The target is large ribosomal subunit protein eL38 from Saccharomycetales: MAREITDIKQFVELARRSDVKTATIKTHTISKSNGKKVNQTKFKVRGTKYLYTLIVNDEGKAKKLVQALPPTLKVTQV

The starting nanobody, numbered sequentially along its chain, is: EVQLVESGGGVVQPGGSLRLSCVASRITVSRIITAWYRQTPGNQRDWLATILTNGTIYYADSVKGRFTVSRDNAKNTVYLQMNSLRPEDTALYYCRDRTNNYWGQGTLVTVSS

Structure prediction before any mutation:
């Protein structure tokens, strides 16, 4: 089951749970209605029941989140 | 087992440059997230930079503009180019496979006149 998390602090707390072993990073380029493009970075952590997703549009926040992931997680990028 | 071997450390004067290498074995560097850290005695390891598999690079603010990460897939090596070195850059430098959570042994950089 997939669940979207909108709060970064909540996402980091979920990533610290003992049942969370992996994290995945995926970046997309999204075209806005005004023709400008932005990079969207999705962070996914898999627990026992759910795949939790946090969507980040700001590179500074994406940088901080990569560094905030627990050291025990296996982190990949797709 | 996966091994990461750092090299290129040494003694350099302030303002100088060094290039560190992180050579991987038993894993392909283009398929892992690699990060650079440094550590001074009595302190935790400080994050410096991370390179994602797609080539995106993040830098810590303390080194942005002075340090550059690159990757050579043919040599299975990640580099840290360090320019404009300062005495406070003196540390043991580590590379890390963040995907599988392996660390290298470290290479010592000393910046002193």
């Amino acid at each position: 089951m997939a669940r979207e998390i909108t709060d970064i602090k909540q996402f980091v707390e979920l990533a610290r749970r003992s049942d969370v072993k992996t994290a995945t990073i995926k970046t997309h380029t999204i075209s806005k209605s005004n023709g400008k493009k932005v990079n969207q970075t999705k962070f996914k952590v898999r627990g026992t029941k759910y795949l939790y997703t946090l969507i980040v549009n700001d590179e500074g926040k994406a940088k901080k989140l990569v560094q905030a992931l627990p050291p025990t997680l296996k982190v990949t990028q797709v | 087992e996966v091994q990461l071997v750092e090299s290129g450390g040494g003694v350099v004067q302030p303002g100088g440059s060094l290039r560190l290498s992180c050579v991987a074995s038993r894993i392909t560097v283009s398929r892992i997230i690699t990060a650079w850290y440094r550590q001074t005695p009595g302190n935790q390891r400080d994050w410096l930079a991370t390179i994602l598999t797609n080539g995106t690079i993040y830098y810590a603010d303390s080194v942005k503009g002075r340090f550059t990460v690159s990757r050579d897939n043919a040599k299975n090596t990640v580099y840290l180019q360090m320019n404009s070195l300062r005495p406070e850059d003196t540390a043991l430098y580590y590379c890390r496979d963040r995907t599988n959570n392996y660390w290298g042994q470290g290479t010592l950089v000393t910046v002193s006149s």

All structures and effects described here come from computation, not from experiment.

The first step is Leu52→Pro in the nanobody's CDR2, and predicted affinity falls sharply. Leu52 packs against target Gln77, whereas the proline variant has no reliable placement on the target. Proline lacks a backbone NH and restricts the chain, so it may distort this part of the loop.

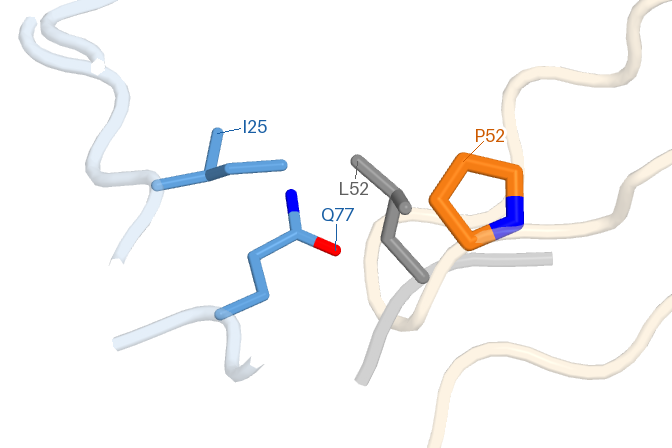
Leu52→Pro near target Ile25 and Gln77, with the old side chain in gray, the new one in orange and target residues in blue. Each close-up shows one of several predicted models, with close polar atoms joined by dashes; the text goes by what most predictions agree on, which may be fewer bonds.

Tyr58→Trp/Arg98→Val, in CDR2 and CDR3, ranks about level with the starting design. The larger ring at 58 keeps tyrosine's contacts with target Glu59, Lys63 and Val66 and adds Ala62. Valine, however, only grazes the target, where arginine hydrogen-bonds to the backbone of Leu69, Pro70 and Leu73. Binder Trp47, Arg96 and Asn101 also lose hydrogen bonds. A gain and a loss may be cancelling, and the starting design stays.

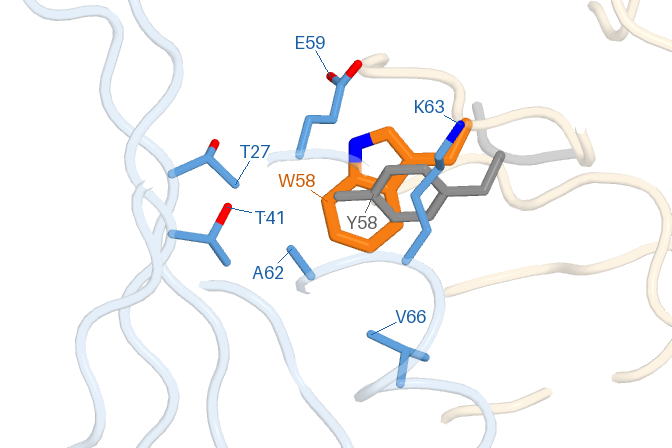
Tyr58→Trp among target Glu59, Ala62, Lys63 and Val66.

Tyr58→Trp on its own outperforms the starting design in silico. The indole lies along a target helix, covering Glu59, Ala62, Lys63 and Val66, and hydrogen-bonds to Glu59. Its broad face probably suits the small alanine, the valine and the aliphatic stems of the charged residues. Elsewhere, binder Asn54 gains a hydrogen bond to target Thr27. This design becomes the running best, and its result suggests that Arg98→Val was a liability in the previous step.

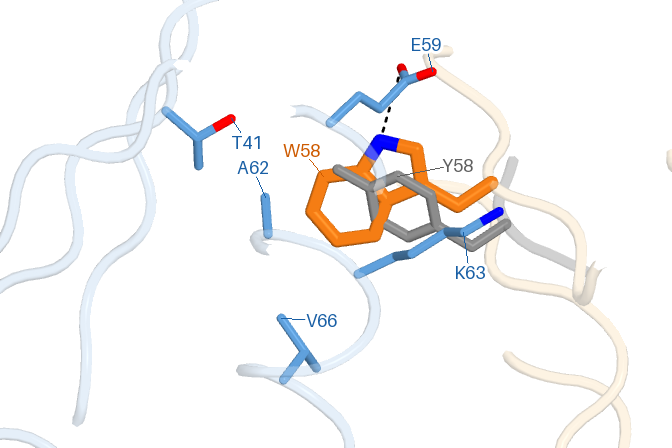
Tyr58→Trp beside target Thr41, Glu59, Ala62, Lys63 and Val66.

With Thr56→Tyr in CDR2, predicted affinity falls. Threonine hardly reaches target Glu59, while tyrosine packs against and hydrogen-bonds to both Asn39 and Glu59. Yet nearby binder Asn54 loses its hydrogen bonds and packing with target Gln77. The new contacts seem to come at the expense of more valuable ones, and the substitution is dropped.

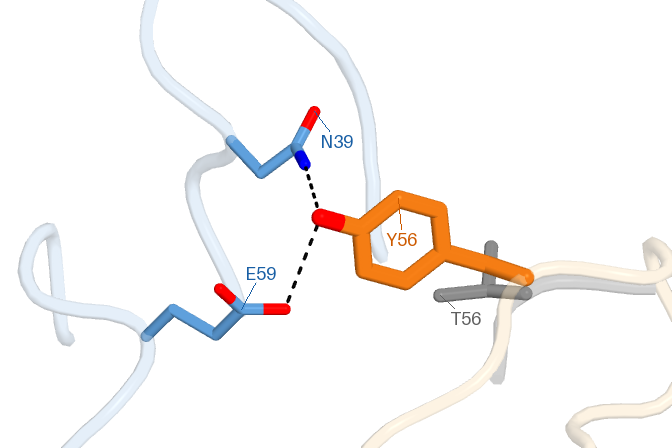
Thr56→Tyr next to target Asn39 and Glu59.

Asn54→Ser/Trp58→Phe is expected to be a much weaker binder than the running best. Serine still hydrogen-bonds to target Gln77, but no longer packs against it or reaches Thr27. Phenylalanine stays on the helix but, being smaller and without a donor, gives up both contacts with target Glu59. Either reduction could explain the fall, and neither is kept.

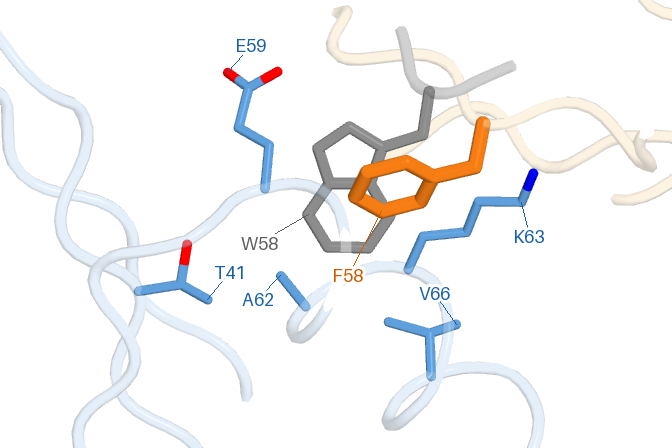
Trp58→Phe facing target Glu59, Ala62, Lys63 and Val66.

Arg31→Lys in CDR1 leaves predicted affinity essentially unchanged. Neither side chain makes a lasting contact with the target, and the positive charge is preserved, so little effect is to be expected. Arg31 stays.

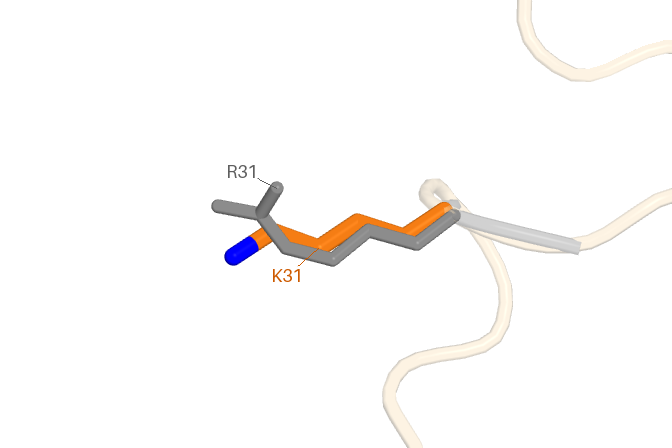
Arg31→Lys, with no target residue close enough to draw.

Tyr59→Ile/Asn101→Leu, in CDR2 and CDR3, ranks higher than the running best. Position 59 holds target Lys63 through its backbone with either side chain. At 101, asparagine's hydrogen bonds to the backbone of target Pro71, Thr72 and Leu73 give way to leucine packing against Thr72, Leu73 and Lys74. Binder Arg98 also gains a backbone-to-backbone hydrogen bond with target Val75, and Thr99 packs against Val75 and Thr76. CDR3 appears to sit more snugly along the target strand, although the two substitutions are not tested apart. Both are carried forward.

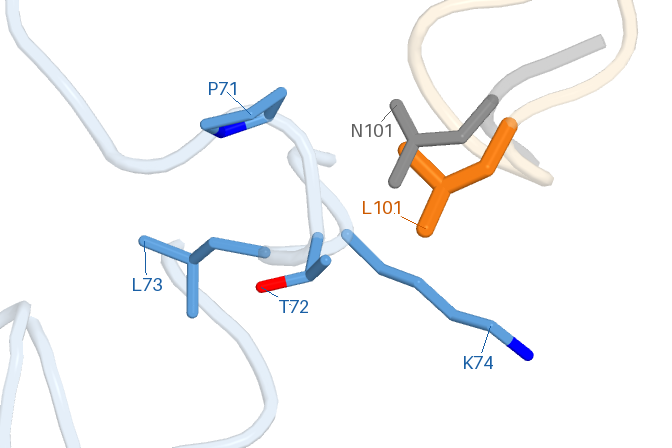
Asn101→Leu alongside target Pro71, Thr72, Leu73 and Lys74.

Ile33→Gln in CDR1 underperforms by a wide margin in silico. Isoleucine rests on target Val75 and Thr76, and with glutamine no dependable complex is predicted. A flexible polar amide is probably a poor replacement for a branched hydrocarbon on this patch, so Ile33 remains.

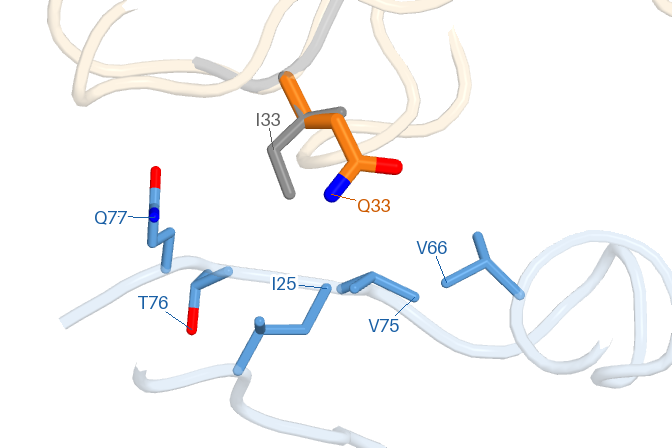
Ile33→Gln laid onto the earlier design's pose, near target Val75, Thr76 and Gln77.

Predicted affinity drops steeply with Arg98→Asp/Thr99→Glu in CDR3. In the running best, Arg98 hydrogen-bonds to the backbone of target Pro70 and Leu73, and both binder residues bond to and pack against Val75. The acidic variant finds no convincing binding mode. Carboxylates cannot donate hydrogen bonds to backbone carbonyls, which may be why the pair suits this site poorly. It is discarded.

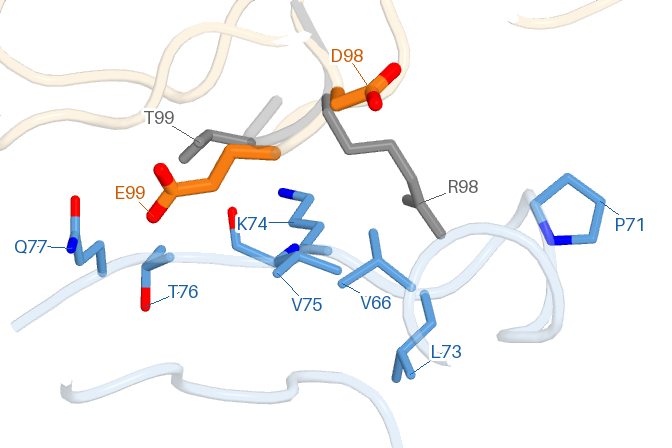
Arg98→Asp/Thr99→Glu laid onto the earlier design's pose, near target Pro71, Leu73, Lys74, Val75 and Thr76.

Thr99→Ser/Leu101→Gly ranks far lower than the running best. Its position on the target is uncertain, so new contacts cannot be assigned. Serine retains a hydroxyl but lacks threonine's methyl group, and glycine removes the side chain that covered target Thr72, Leu73 and Lys74. Lost packing and a floppier CDR3 are both plausible causes, and neither substitution is retained.

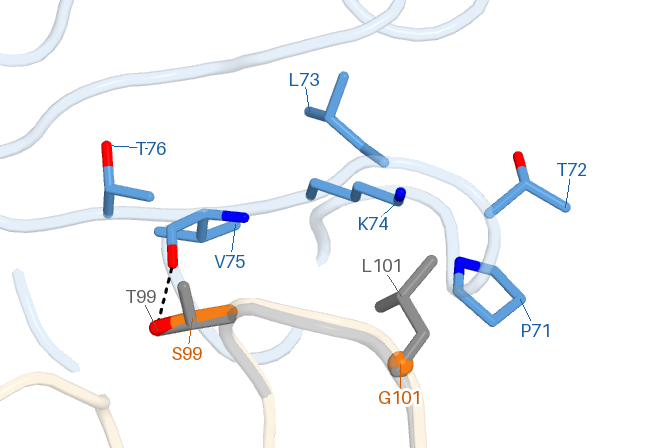
Thr99→Ser/Leu101→Gly near the target stretch from Pro71 to Thr76.

Leu52→Phe/Asn54→Phe lowers predicted affinity greatly and is set aside. Both rings pack against target Gln77, with Phe52 also reaching Ile25 and Phe54 reaching Val78. Position 54 keeps its backbone hydrogen bond, but the side-chain bonds to target Thr27 and Gln77 disappear. The added nonpolar contact apparently does not make up for them.

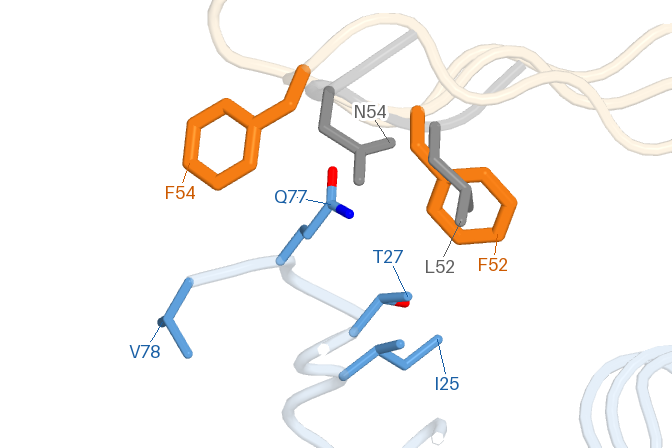
Leu52→Phe/Asn54→Phe around target Ile25, Thr27, Gln77 and Val78.

Leu52→Ile/Asn54→Phe is likewise expected to bind far more weakly than the running best. Isoleucine packs against target Gln77 as leucine does, while Phe54 touches Gln77 and Val78 without forming any hydrogen bond. Phe54 is common to both steps and so is the likelier culprit, though it is never tested alone. Leu52 and Asn54 stay.

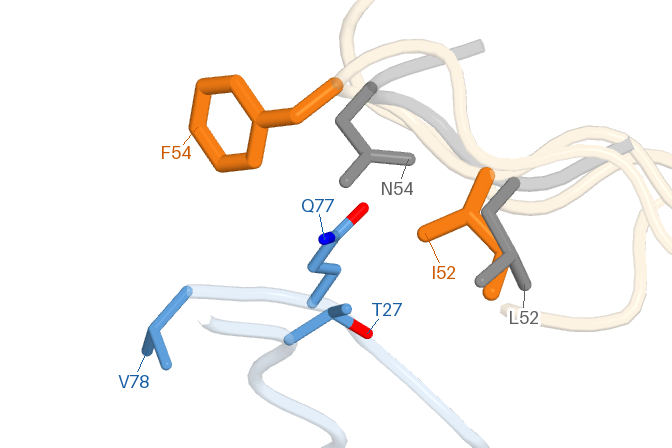
Leu52→Ile/Asn54→Phe around target Thr27, Gln77 and Val78.

The single substitution Thr99→Ala ranks far lower. Alanine makes a backbone-to-backbone hydrogen bond with target Val75, but lacks threonine's side-chain bond to that residue and its packing on Val75 and Thr76. Over in CDR2, binder Asn54 loses its hydrogen bonds to target Thr27 and Gln77. Thr99, which is kept, may therefore help align the nanobody along the whole strand.

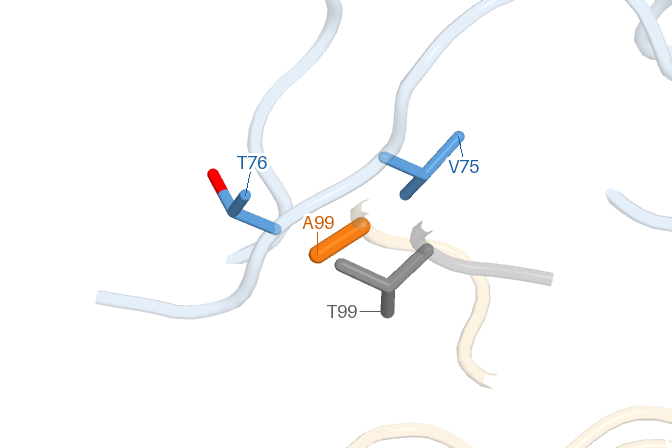
Thr99→Ala opposite target Val75 and Thr76.

Trp58→Tyr/Arg98→Met underperforms the running best in silico. Tyrosine stays on the helix but loses contact with target Glu59. Methionine preserves the main-chain bond with target Val75, but not arginine's packing there or its hydrogen bonds to the backbone of Pro70 and Leu73. Binder Thr50 and Leu52 pick up packing on target Val66 and Ile25, seemingly too little to compensate, and the pair is dropped.

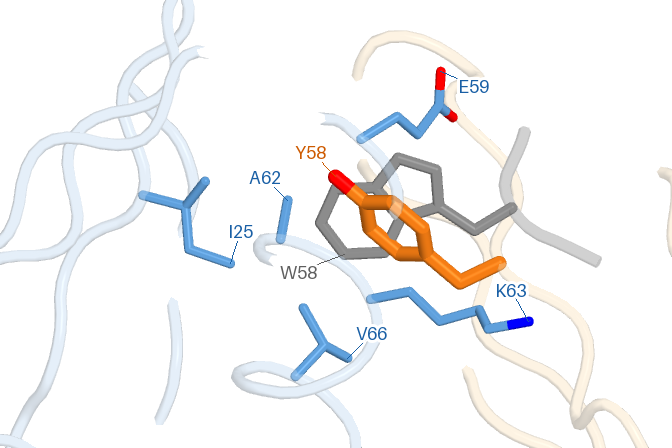
Trp58→Tyr near target Glu59, Ala62, Lys63 and Val66.

Ile59→Leu makes no appreciable difference to predicted affinity. Both residues hydrogen-bond to target Lys63 through the binder's backbone, which is presumably indifferent to a swap between two similar hydrocarbons. The running best is unchanged.

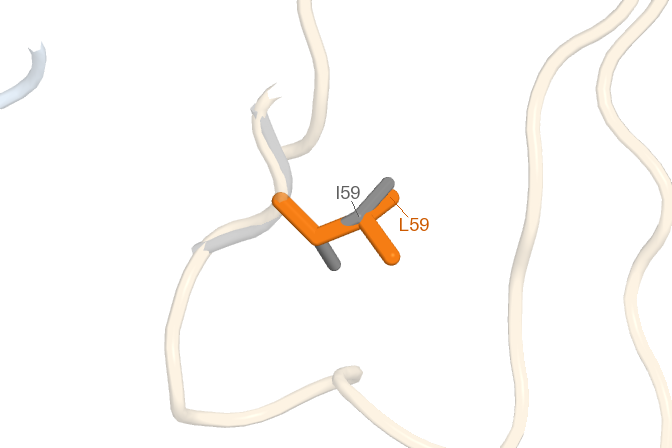
Ile59→Leu, with no target residue near enough to show.

With Thr53→Ile/Ile59→Asp, both in CDR2, predicted affinity rises. Ile53 gives up threonine's side-chain hydrogen bond to target Gln77 but keeps the backbone bond and the packing. Asp59 keeps the backbone bond to target Lys63 and adds a salt bridge to it, joining the one from binder Asp61. That charge pairing is a plausible source of the gain, but the share of each substitution is unknown. Both enter the running best.

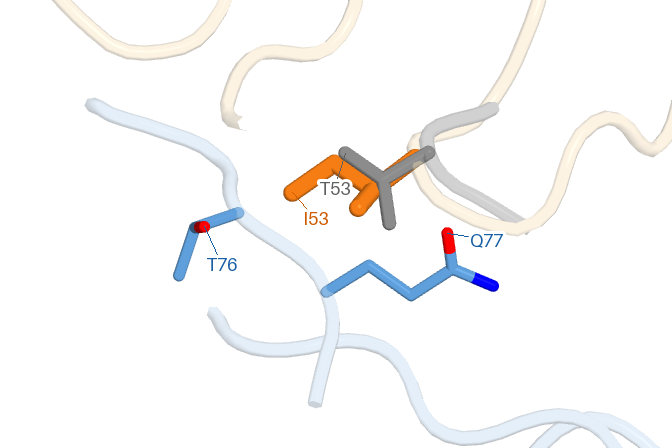
Thr53→Ile beside target Thr76 and Gln77.

Thr99→Arg is expected to be a weaker binder. Arginine packs against target Thr76 and pairs with the Val75 backbone through its own main chain, but threonine's side-chain hydrogen bond and packing with Val75 are gone. Neighbouring binder Arg98 also loses its bond to the backbone of target Pro70. As with alanine, a main-chain bond seems not to replace the close fit of threonine, which stays.

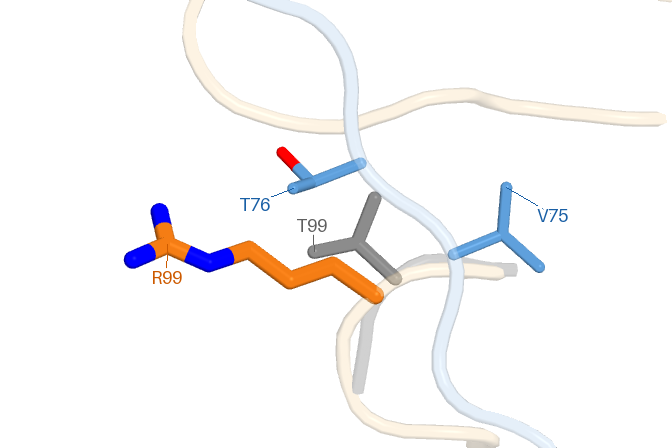
Thr99→Arg next to target Val75 and Thr76.

Trp58→Tyr/Leu101→Gly ranks lower than the running best. Tyrosine hydrogen-bonds to target Glu59 here but does not pack against it. Glycine merely brushes target Lys74, where leucine covered Thr72 through Lys74, and binder Trp47 and Arg98 lose packing on target Lys63 and Val75. Despite a few new contacts elsewhere, shrinking both side chains probably leaves the interface less well filled, and neither substitution is adopted.

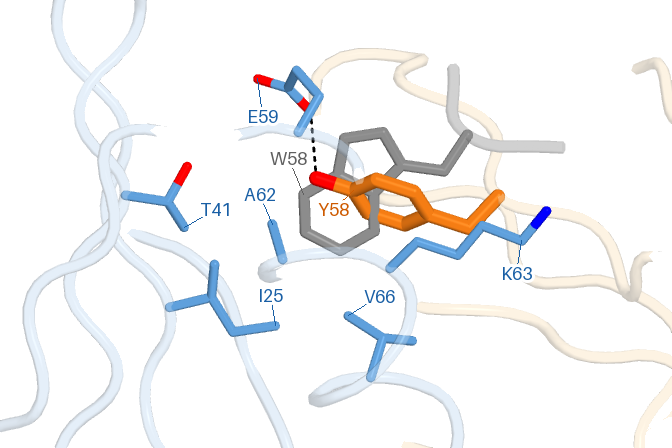
Trp58→Tyr against target Glu59, Ala62, Lys63 and Val66.

The best design overall carries Thr53→Ile/Tyr58→Trp/Tyr59→Asp/Asn101→Leu. It ranks far higher than the starting nanobody, and its interface is predicted with confidence.

Its sequence is: EVQLVESGGGVVQPGGSLRLSCVASRITVSRIITAWYRQTPGNQRDWLATILINGTIWDADSVKGRFTVSRDNAKNTVYLQMNSLRPEDTALYYCRDRTNLYWGQGTLVTVSS

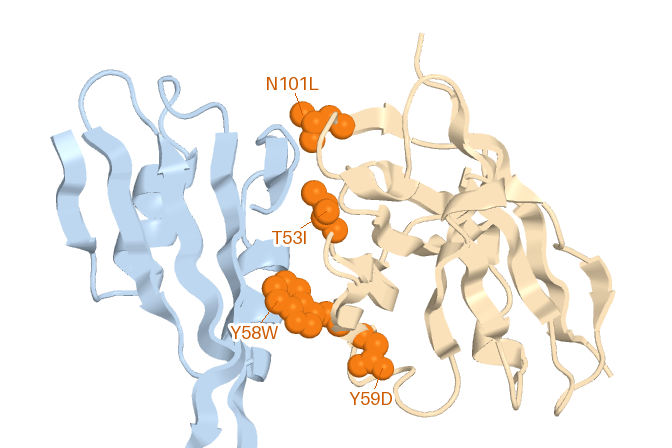
The final complex, with the target in pale blue, the binder in pale orange and the side chains that differ from the start as orange spheres.

The predictions favor a binder that holds both the target's helix from Glu59 to Gln67 and its loop and strand from Pro70 to Gln77. On the helix, they favor a large aromatic at binder position 58, where only tryptophan spans Glu59, Ala62, Lys63 and Val66 together. Framework Trp47 packs nearby, and acidic residues at 59 and 61 pair with target Lys63.

Along the loop and strand, the preference is for hydrogen bonds to the target backbone flanked by close packing: arginines at binder positions 96 and 98, threonine at 99, and aliphatic side chains at 33 and 101. Around target Gln77, the favored arrangement has Leu52 and Ile53 for packing and Asn54 as a compact polar group that also reaches target Thr27.

The predictions argue against proline at 52, glutamine at 33, a bulky ring at 56 and alanine or arginine at 99. Less firmly, since these are seen only in combination, they disfavor phenylalanine or serine at 54, removal of Arg98, an acidic pair at 98 and 99, and glycine at 101. Extra contacts tend not to pay when they displace the hydrogen bonds around target Gln77.